# Designing a minibinder against the RNA-binding protein KhpA

The target is KhpA from Lentisphaerota, possibly one domain of it: MQMFGKKDSSSAPAAAKSIDKKTPAGSADLENFVDYVVRALVDQPDAVRVEIEKLENSTLIKINCAKEDMGKVIGKNGKTIMAIRSLVSGAGGRLGQKFSVEVVE

The starting binder has 65 residues: PSESGKDLLKFVLYFIDFMENGKPPFSEEELREIFKESRKEVSDSDKFFFDILKDIFLKEMEKKQ

Predicted structure:
Amino acid sequence: MQMFGKKDSSSAPAAAKSIDKKTPAGSADLENFVDYVVRALVDQPDAVRVEIEKLENSTLIKINCAKEDMGKVIGKNGKTIMAIRSLVSGAGGRLGQKFSVEVVE
Amino acid sequence: PSESGKDLLKFVLYFIDFMENGKPPFSEEELREIFKESRKEVSDSDKFFFDILKDIFLKEMEKKQ
Repeated sequence: MQMFGKKDSSSAPAAAKSIDKKTPAGSADLENFVDYVVRALVDQPDAVRVEIEKLENSTLIKINCAKEDMGKVIGKNGKTIMAIRSLVSGAGGRLGQKFSVEVVE
Repeated sequence: PSESGKDLLKFVLYFIDFMENGKPPFSEEELREIFKESRKEVSDSDKFFFDILKDIFLKEMEKKQ
């Protein structure tokens, strides 16, 4: 069962409440939030992939999108990706976790 | 789709635009009021992100002074 991501199989609602113990948003909610934001920035939202990689002392959020959209995610002078990193860092501070963000090919 | 998700995204995009162009779209007082009003009808999960966005937005506005 995914932690979030809305199961739209309308005929079979699942009560998987016991696996989600976070009171504030967790890493899955942050992953979904970054995904939602990045899709809004690009011309090919269906090509956006956001994945989580757990590292030893941090969690890496990897953003991939169409090659033509990389500049839209990075932004002028890297300001857009810096804004995304600030949001992720703020969430990390609240969660007591370290997060990193990388745009990957 | 949640209505609160659309409002949150809108303010994220305002923040990105501010970071790129250096011009805050609201005064500090206006920003605090807008977040206060927008926050009233959102889930606890969305409130989490609203509060983070408000804090970083205000912080970056201070740096531009």

The site is a largely helical surface of the target. Its hydrophobic stretch includes Leu30, Phe33, Tyr36, Val37, Leu41, Ala83, Leu87, Ala91 and Leu95, accompanied by the polar Lys79, Thr80, Ser86 and Arg94. The binder meets it with helices 1 and 3. Every structure and every effect on binding described here is computed by modelling the interface, and none is measured.

## Around the target's Phe33

True or false: with Leu8Arg, the binder is predicted to hold the target less well than the starting design. True, and by a wide margin. Leu8, in binder helix 1, rests against the target's Phe33, whereas the mutant yields no reliable bound structure. A charged side chain probably fits badly where leucine covers an aromatic ring. The starting design remains the current lead.

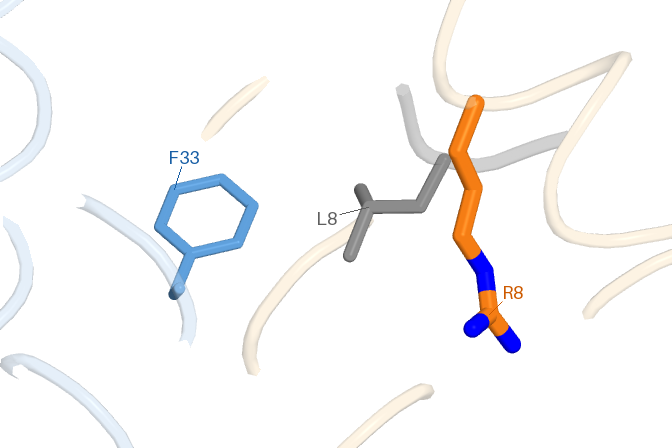
Leu8Arg, laid onto the earlier design's pose beside the target's Phe33, with the old side chain gray, the new one orange and target residues blue. Only one of the repeated predictions is pictured each time, with dashes for its possible hydrogen bonds; a bond that most other predictions lack is treated as absent in the text.

Would the Phe49Met mutant outcompete the current lead for the target? Yes, the prediction is that it would. In helix 3, Phe49 contacts the target's Asp29, Leu30 and Phe33. Methionine keeps Leu30 and Phe33, leaves Asp29, and reaches Leu87 and Ala91, while the binder's Phe15 also picks up Leu87. A flexible chain may follow this hydrophobic surface better than a rigid ring. The mutant becomes the current lead.

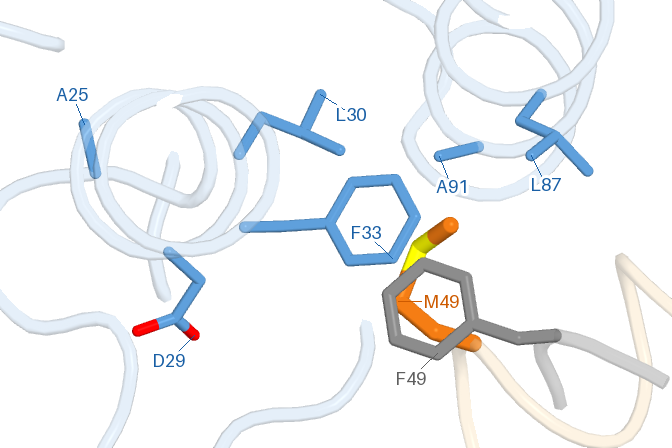
Phe49Met among the target's Asp29, Leu30, Phe33, Leu87 and Ala91.

## The Arg94 patch and the face of helix 1

What is the predicted effect of Phe48His on binding? Negative. Phe48, in helix 3, lies against the target's Ala91, Arg94 and Leu95. Histidine only grazes Arg94, and the binder's Met49 loses Leu87. The smaller, more polar ring seems a poor cover for this patch, so Phe48 stays.

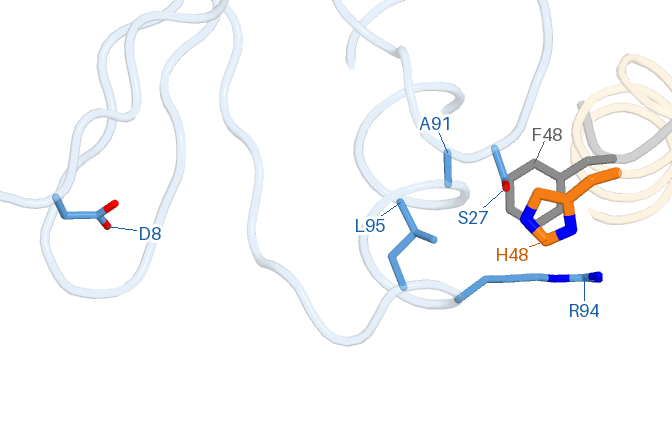
Phe48His near the target's Ala91, Arg94 and Leu95.

True or false: Ile16Tyr + Ile52Leu weakens predicted binding relative to the current lead. True, severely. Ile16 in helix 1 contacts the target's Leu41 and Thr80, and Ile52 in helix 3 sits on Gly90, Ala91 and Arg94. The mutant cannot be placed on the target with confidence. Tyrosine may be too bulky, or leucine's different branching may fit poorly, but the edits cannot be judged separately. Both are dropped.

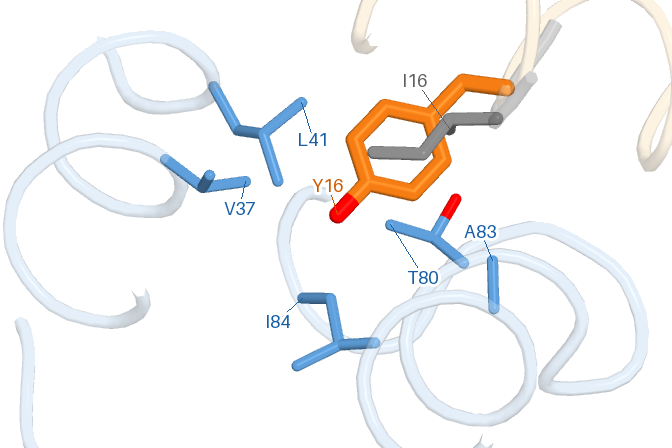
Ile16Tyr, laid onto the earlier design's pose, with the target's Val37, Leu41, Thr80, Ala83 and Ile84.

Is the Phe15Tyr mutant expected to outcompete the current lead? Probably not; they look evenly matched. Either ring at this helix 1 position lies against the target's Ala83 and Leu87, so the added hydroxyl appears tolerated. Elsewhere, the binder's Gly5 gains a backbone hydrogen bond to the target's Tyr36, without an evident payoff. The lead keeps Phe15.

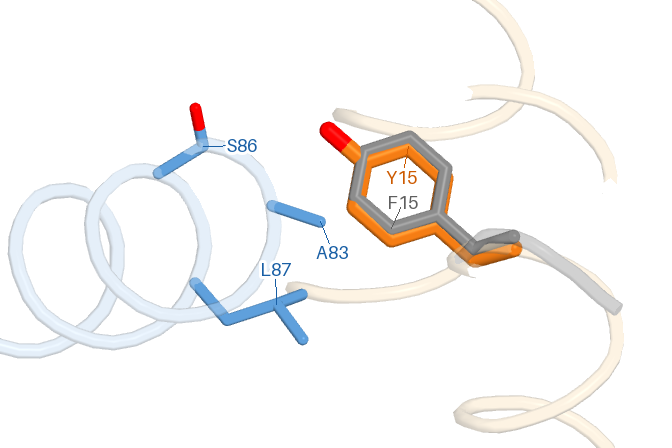
Phe15Tyr beside the target's Ala83, Ser86 and Leu87.

How does Asp44Met + Phe48Tyr affect computed binding? Negatively. Position 44 in helix 3 makes no lasting contact with the target as either residue. Tyr48 keeps the contacts with the target's Ala91, Arg94 and Leu95 and adds a hydrogen bond to the Ala91 backbone, while the binder's Met49 loses Leu87. These contacts do not clearly explain the decline, and either edit could be responsible. Neither is kept.

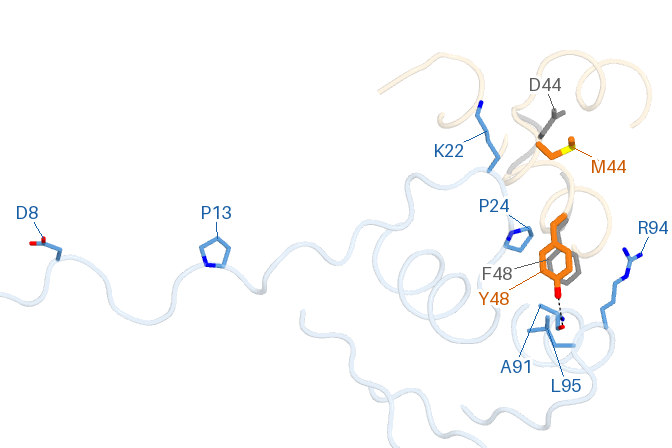
Asp44Met + Phe48Tyr, with target residues including Ala91, Arg94 and Leu95.

True or false: with Gly5Asp + Phe48Asn, the binder is expected to fall behind the current lead. True, far behind. Gly5, early in helix 1, only brushes the target's Tyr36, while Phe48 covers Ala91, Arg94 and Leu95. No convincing complex emerges for the mutant. Trading the ring for a small polar group is a plausible cause, though the new charge near Tyr36 could also matter. The lead is unchanged.

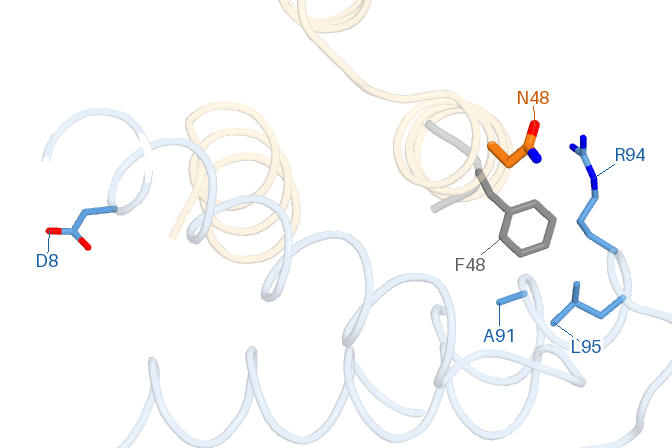
Phe48Asn with the target's Asp8, Ala91, Arg94 and Leu95.

Would the Phe48Ile mutant beat the current lead to the target? No, it is predicted to lose heavily. Isoleucine holds none of the ring's contacts with the target's Ala91, Arg94 and Leu95. The binder's Ile16 also loses Leu41, and Met49 loses Leu87. Being hydrophobic is apparently not enough here, and the ring's reach and flat face may be what count. Phe48 stays.

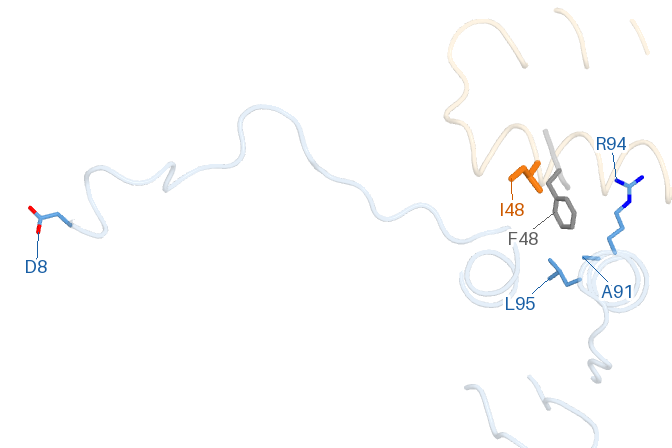
Phe48Ile shown with the target's Ala91, Arg94 and Leu95.

## Around the target's Ala83 and Leu87

What does Ile56Val do to predicted binding? Helps. Valine is one carbon shorter and keeps this helix 3 position against the target's Ser86 and Leu87. The binder's Met49 loses Leu87 here too, so that contact seems dispensable. The contacts do not account for the gain, though a smaller side chain might let the helix settle more comfortably. This mutant is now the current lead.

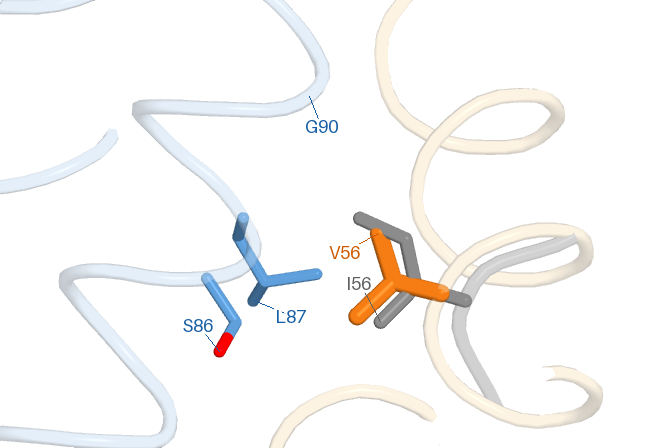
Ile56Val against the target's Ser86, Leu87 and Gly90.

True or false: Phe15Tyr + Phe48Leu leaves modelled binding weaker than the current lead's. True, much weaker. Tyr15 keeps the target's Ala83 and Leu87 and adds a hydrogen bond to Ser86. Leu48 retains only the target's Ala25, giving up Ala91, Arg94 and Leu95, and the binder's Met49 loses Ala91. Since Phe15Tyr alone is neutral in an earlier lead, suspicion falls on the missing ring at 48. Both edits are set aside.

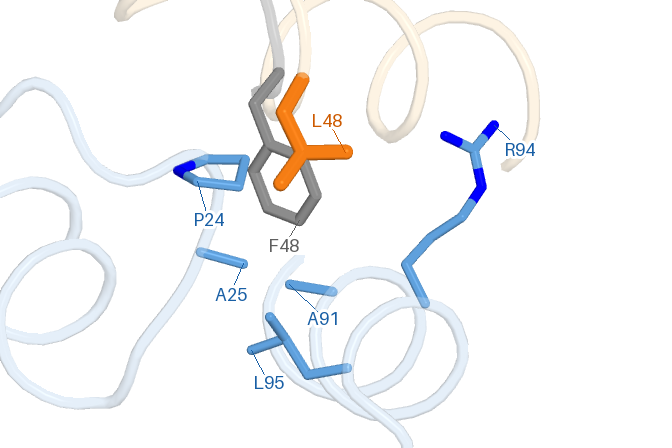
Phe48Leu with the target's Pro24, Ala25, Ala91, Arg94 and Leu95.

Could the Phe15Met mutant outcompete the current lead? No, the modelling puts it far behind. Phe15 spans the target's Ala83 and Leu87, and with methionine there is no dependable binding pose. Tyrosine is tolerated here, which suggests that the position needs a broad aromatic ring. Phe15 is retained.

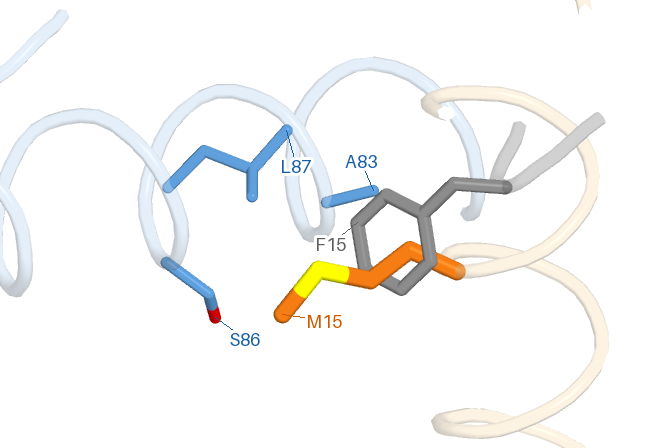
Phe15Met near the target's Ala83, Ser86 and Leu87.

What is the expected effect of Met19Tyr + Ser45Tyr on binding, in brief? Strongly negative. Met19 in helix 1 touches the target's Ala83, while Ser45 in helix 3 has no consistent partner on the target. The mutant's placement is uncertain. Either large ring might crowd the interface, and the pair does not reveal which. Neither is carried forward.

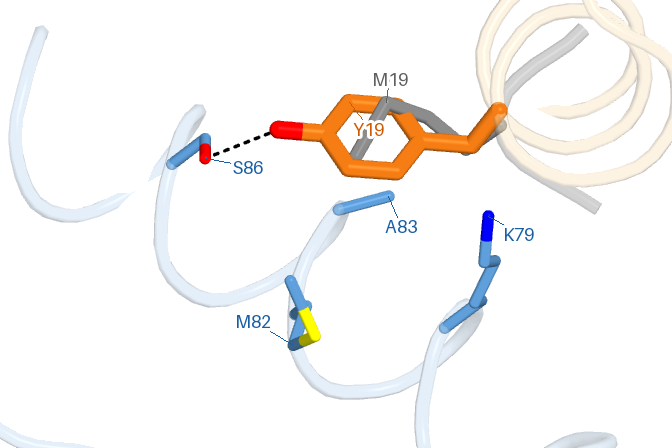
Met19Tyr with the target's Lys79, Met82, Ala83 and Ser86.

## Tyr36, the Gly90 surface and helix 2

True or false: with Gly5Ala + Leu53Val, the binder is predicted to bind less well than the current lead. False; it is predicted to bind better. Where Gly5 just skims the target's Tyr36, Ala5 packs against it and makes a backbone hydrogen bond to it. Alanine also generally favors a helix more than glycine does. In helix 3, the shorter Val53 keeps leucine's contact with the target's Leu87. Credit cannot be divided between the edits, and both enter the current lead.

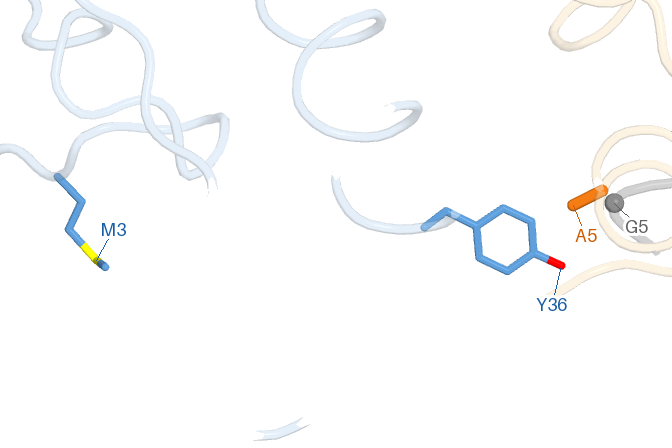
Gly5Ala beside the target's Met3 and Tyr36.

Would the Ile52Tyr mutant win the target from the current lead? No, it is expected to lose by a long way. Tyrosine keeps the target's Gly90, Ala91 and Arg94, adds Leu87, and hydrogen-bonds to the Gly90 backbone. However, the binder's Asp55 loses its salt bridge to Arg94, and Ala5 its hydrogen bond to Tyr36. The bulky ring may gain local contacts by shifting the rest of the binder. Ile52 stays.

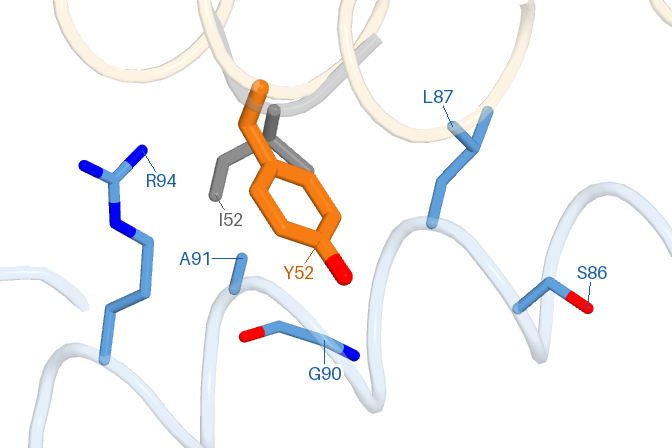
Ile52Tyr among the target's Ser86, Leu87, Gly90, Ala91 and Arg94.

What is the computed effect of Ile52Val on binding? Neutral. Valine still covers the target's Gly90 and Ala91, although it no longer reaches Arg94. A compact side chain branched close to the backbone seems sufficient against these small residues. With no gain, the lead keeps isoleucine.

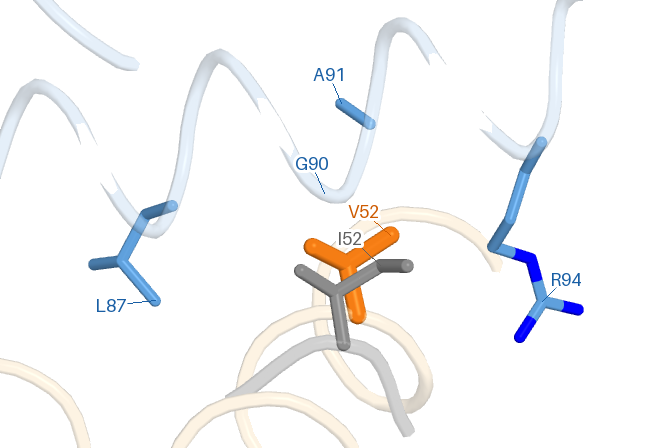
Ile52Val with the target's Leu87, Gly90, Ala91 and Arg94.

True or false: Ser38Asp lowers predicted binding compared with the current lead. True. Position 38 lies in helix 2 and has no persistent target contact before or after. Elsewhere, the binder's Ser45 gains a hydrogen bond to the target's Asp29, and Met49 loses Ala91. Any effect is presumably indirect, and the contacts leave its cause unclear. The edit is dropped.

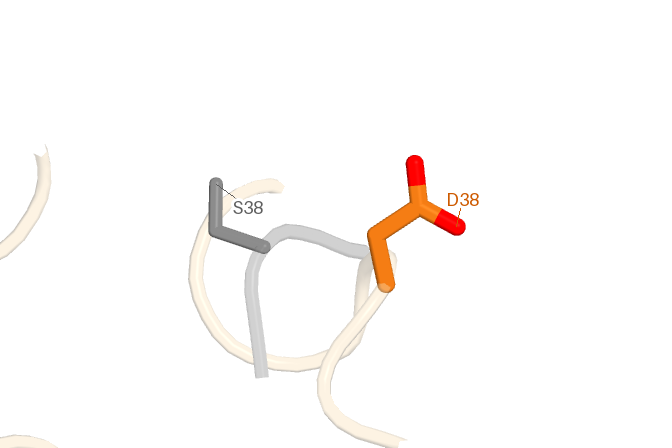
Ser38Asp, with the old binder laid onto the new pose and no target residue close enough to draw.

## What KhpA wants from a binder

The best design carries Gly5Ala + Phe49Met + Leu53Val + Ile56Val. It has a confidently modelled interface and is predicted to bind far better than the starting design.

Its sequence is: PSESAKDLLKFVLYFIDFMENGKPPFSEEELREIFKESRKEVSDSDKFMFDIVKDVFLKEMEKKQ

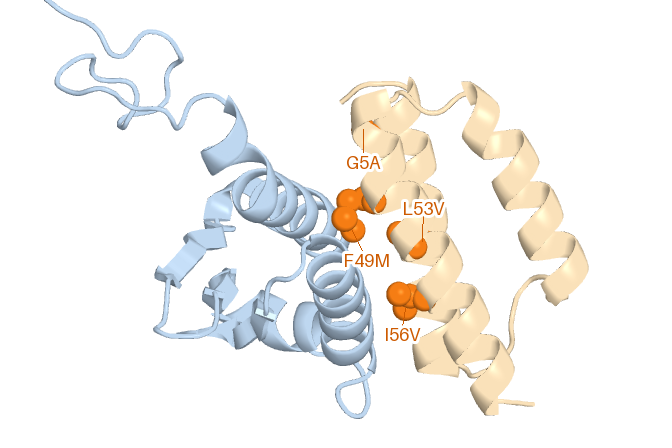
The final complex, with the target pale blue, the binder pale orange and the side chains that differ from the start as orange spheres.

The predictions favor a hydrophobic face built from two helices. In helix 1, the binder's Leu8, Leu9, Val12 and Ile16 cover the target's Phe33, Tyr36, Val37 and Leu41, and position 15 needs an aromatic ring over Ala83 and Leu87. In helix 3, phenylalanine is the preferred residue at 48, against the target's Ala91, Arg94 and Leu95, and flexible methionine suits 49. Compact isoleucine or valine suits 52, and valine suits 56. Ala5 and Val53 are favored as a pair. The binder's Glu20 hydrogen-bonds to the target's Thr80 and Asp55 forms a salt bridge with Arg94, though neither binder residue is edited to test its worth.

The predictions argue against arginine at 8, losing the ring at 15 or 48, a bulky ring at 52, and aspartate at 38. Extra hydrogen bonds do not guarantee a gain here: the favored edits are modest changes among nonpolar side chains that preserve the surrounding fit.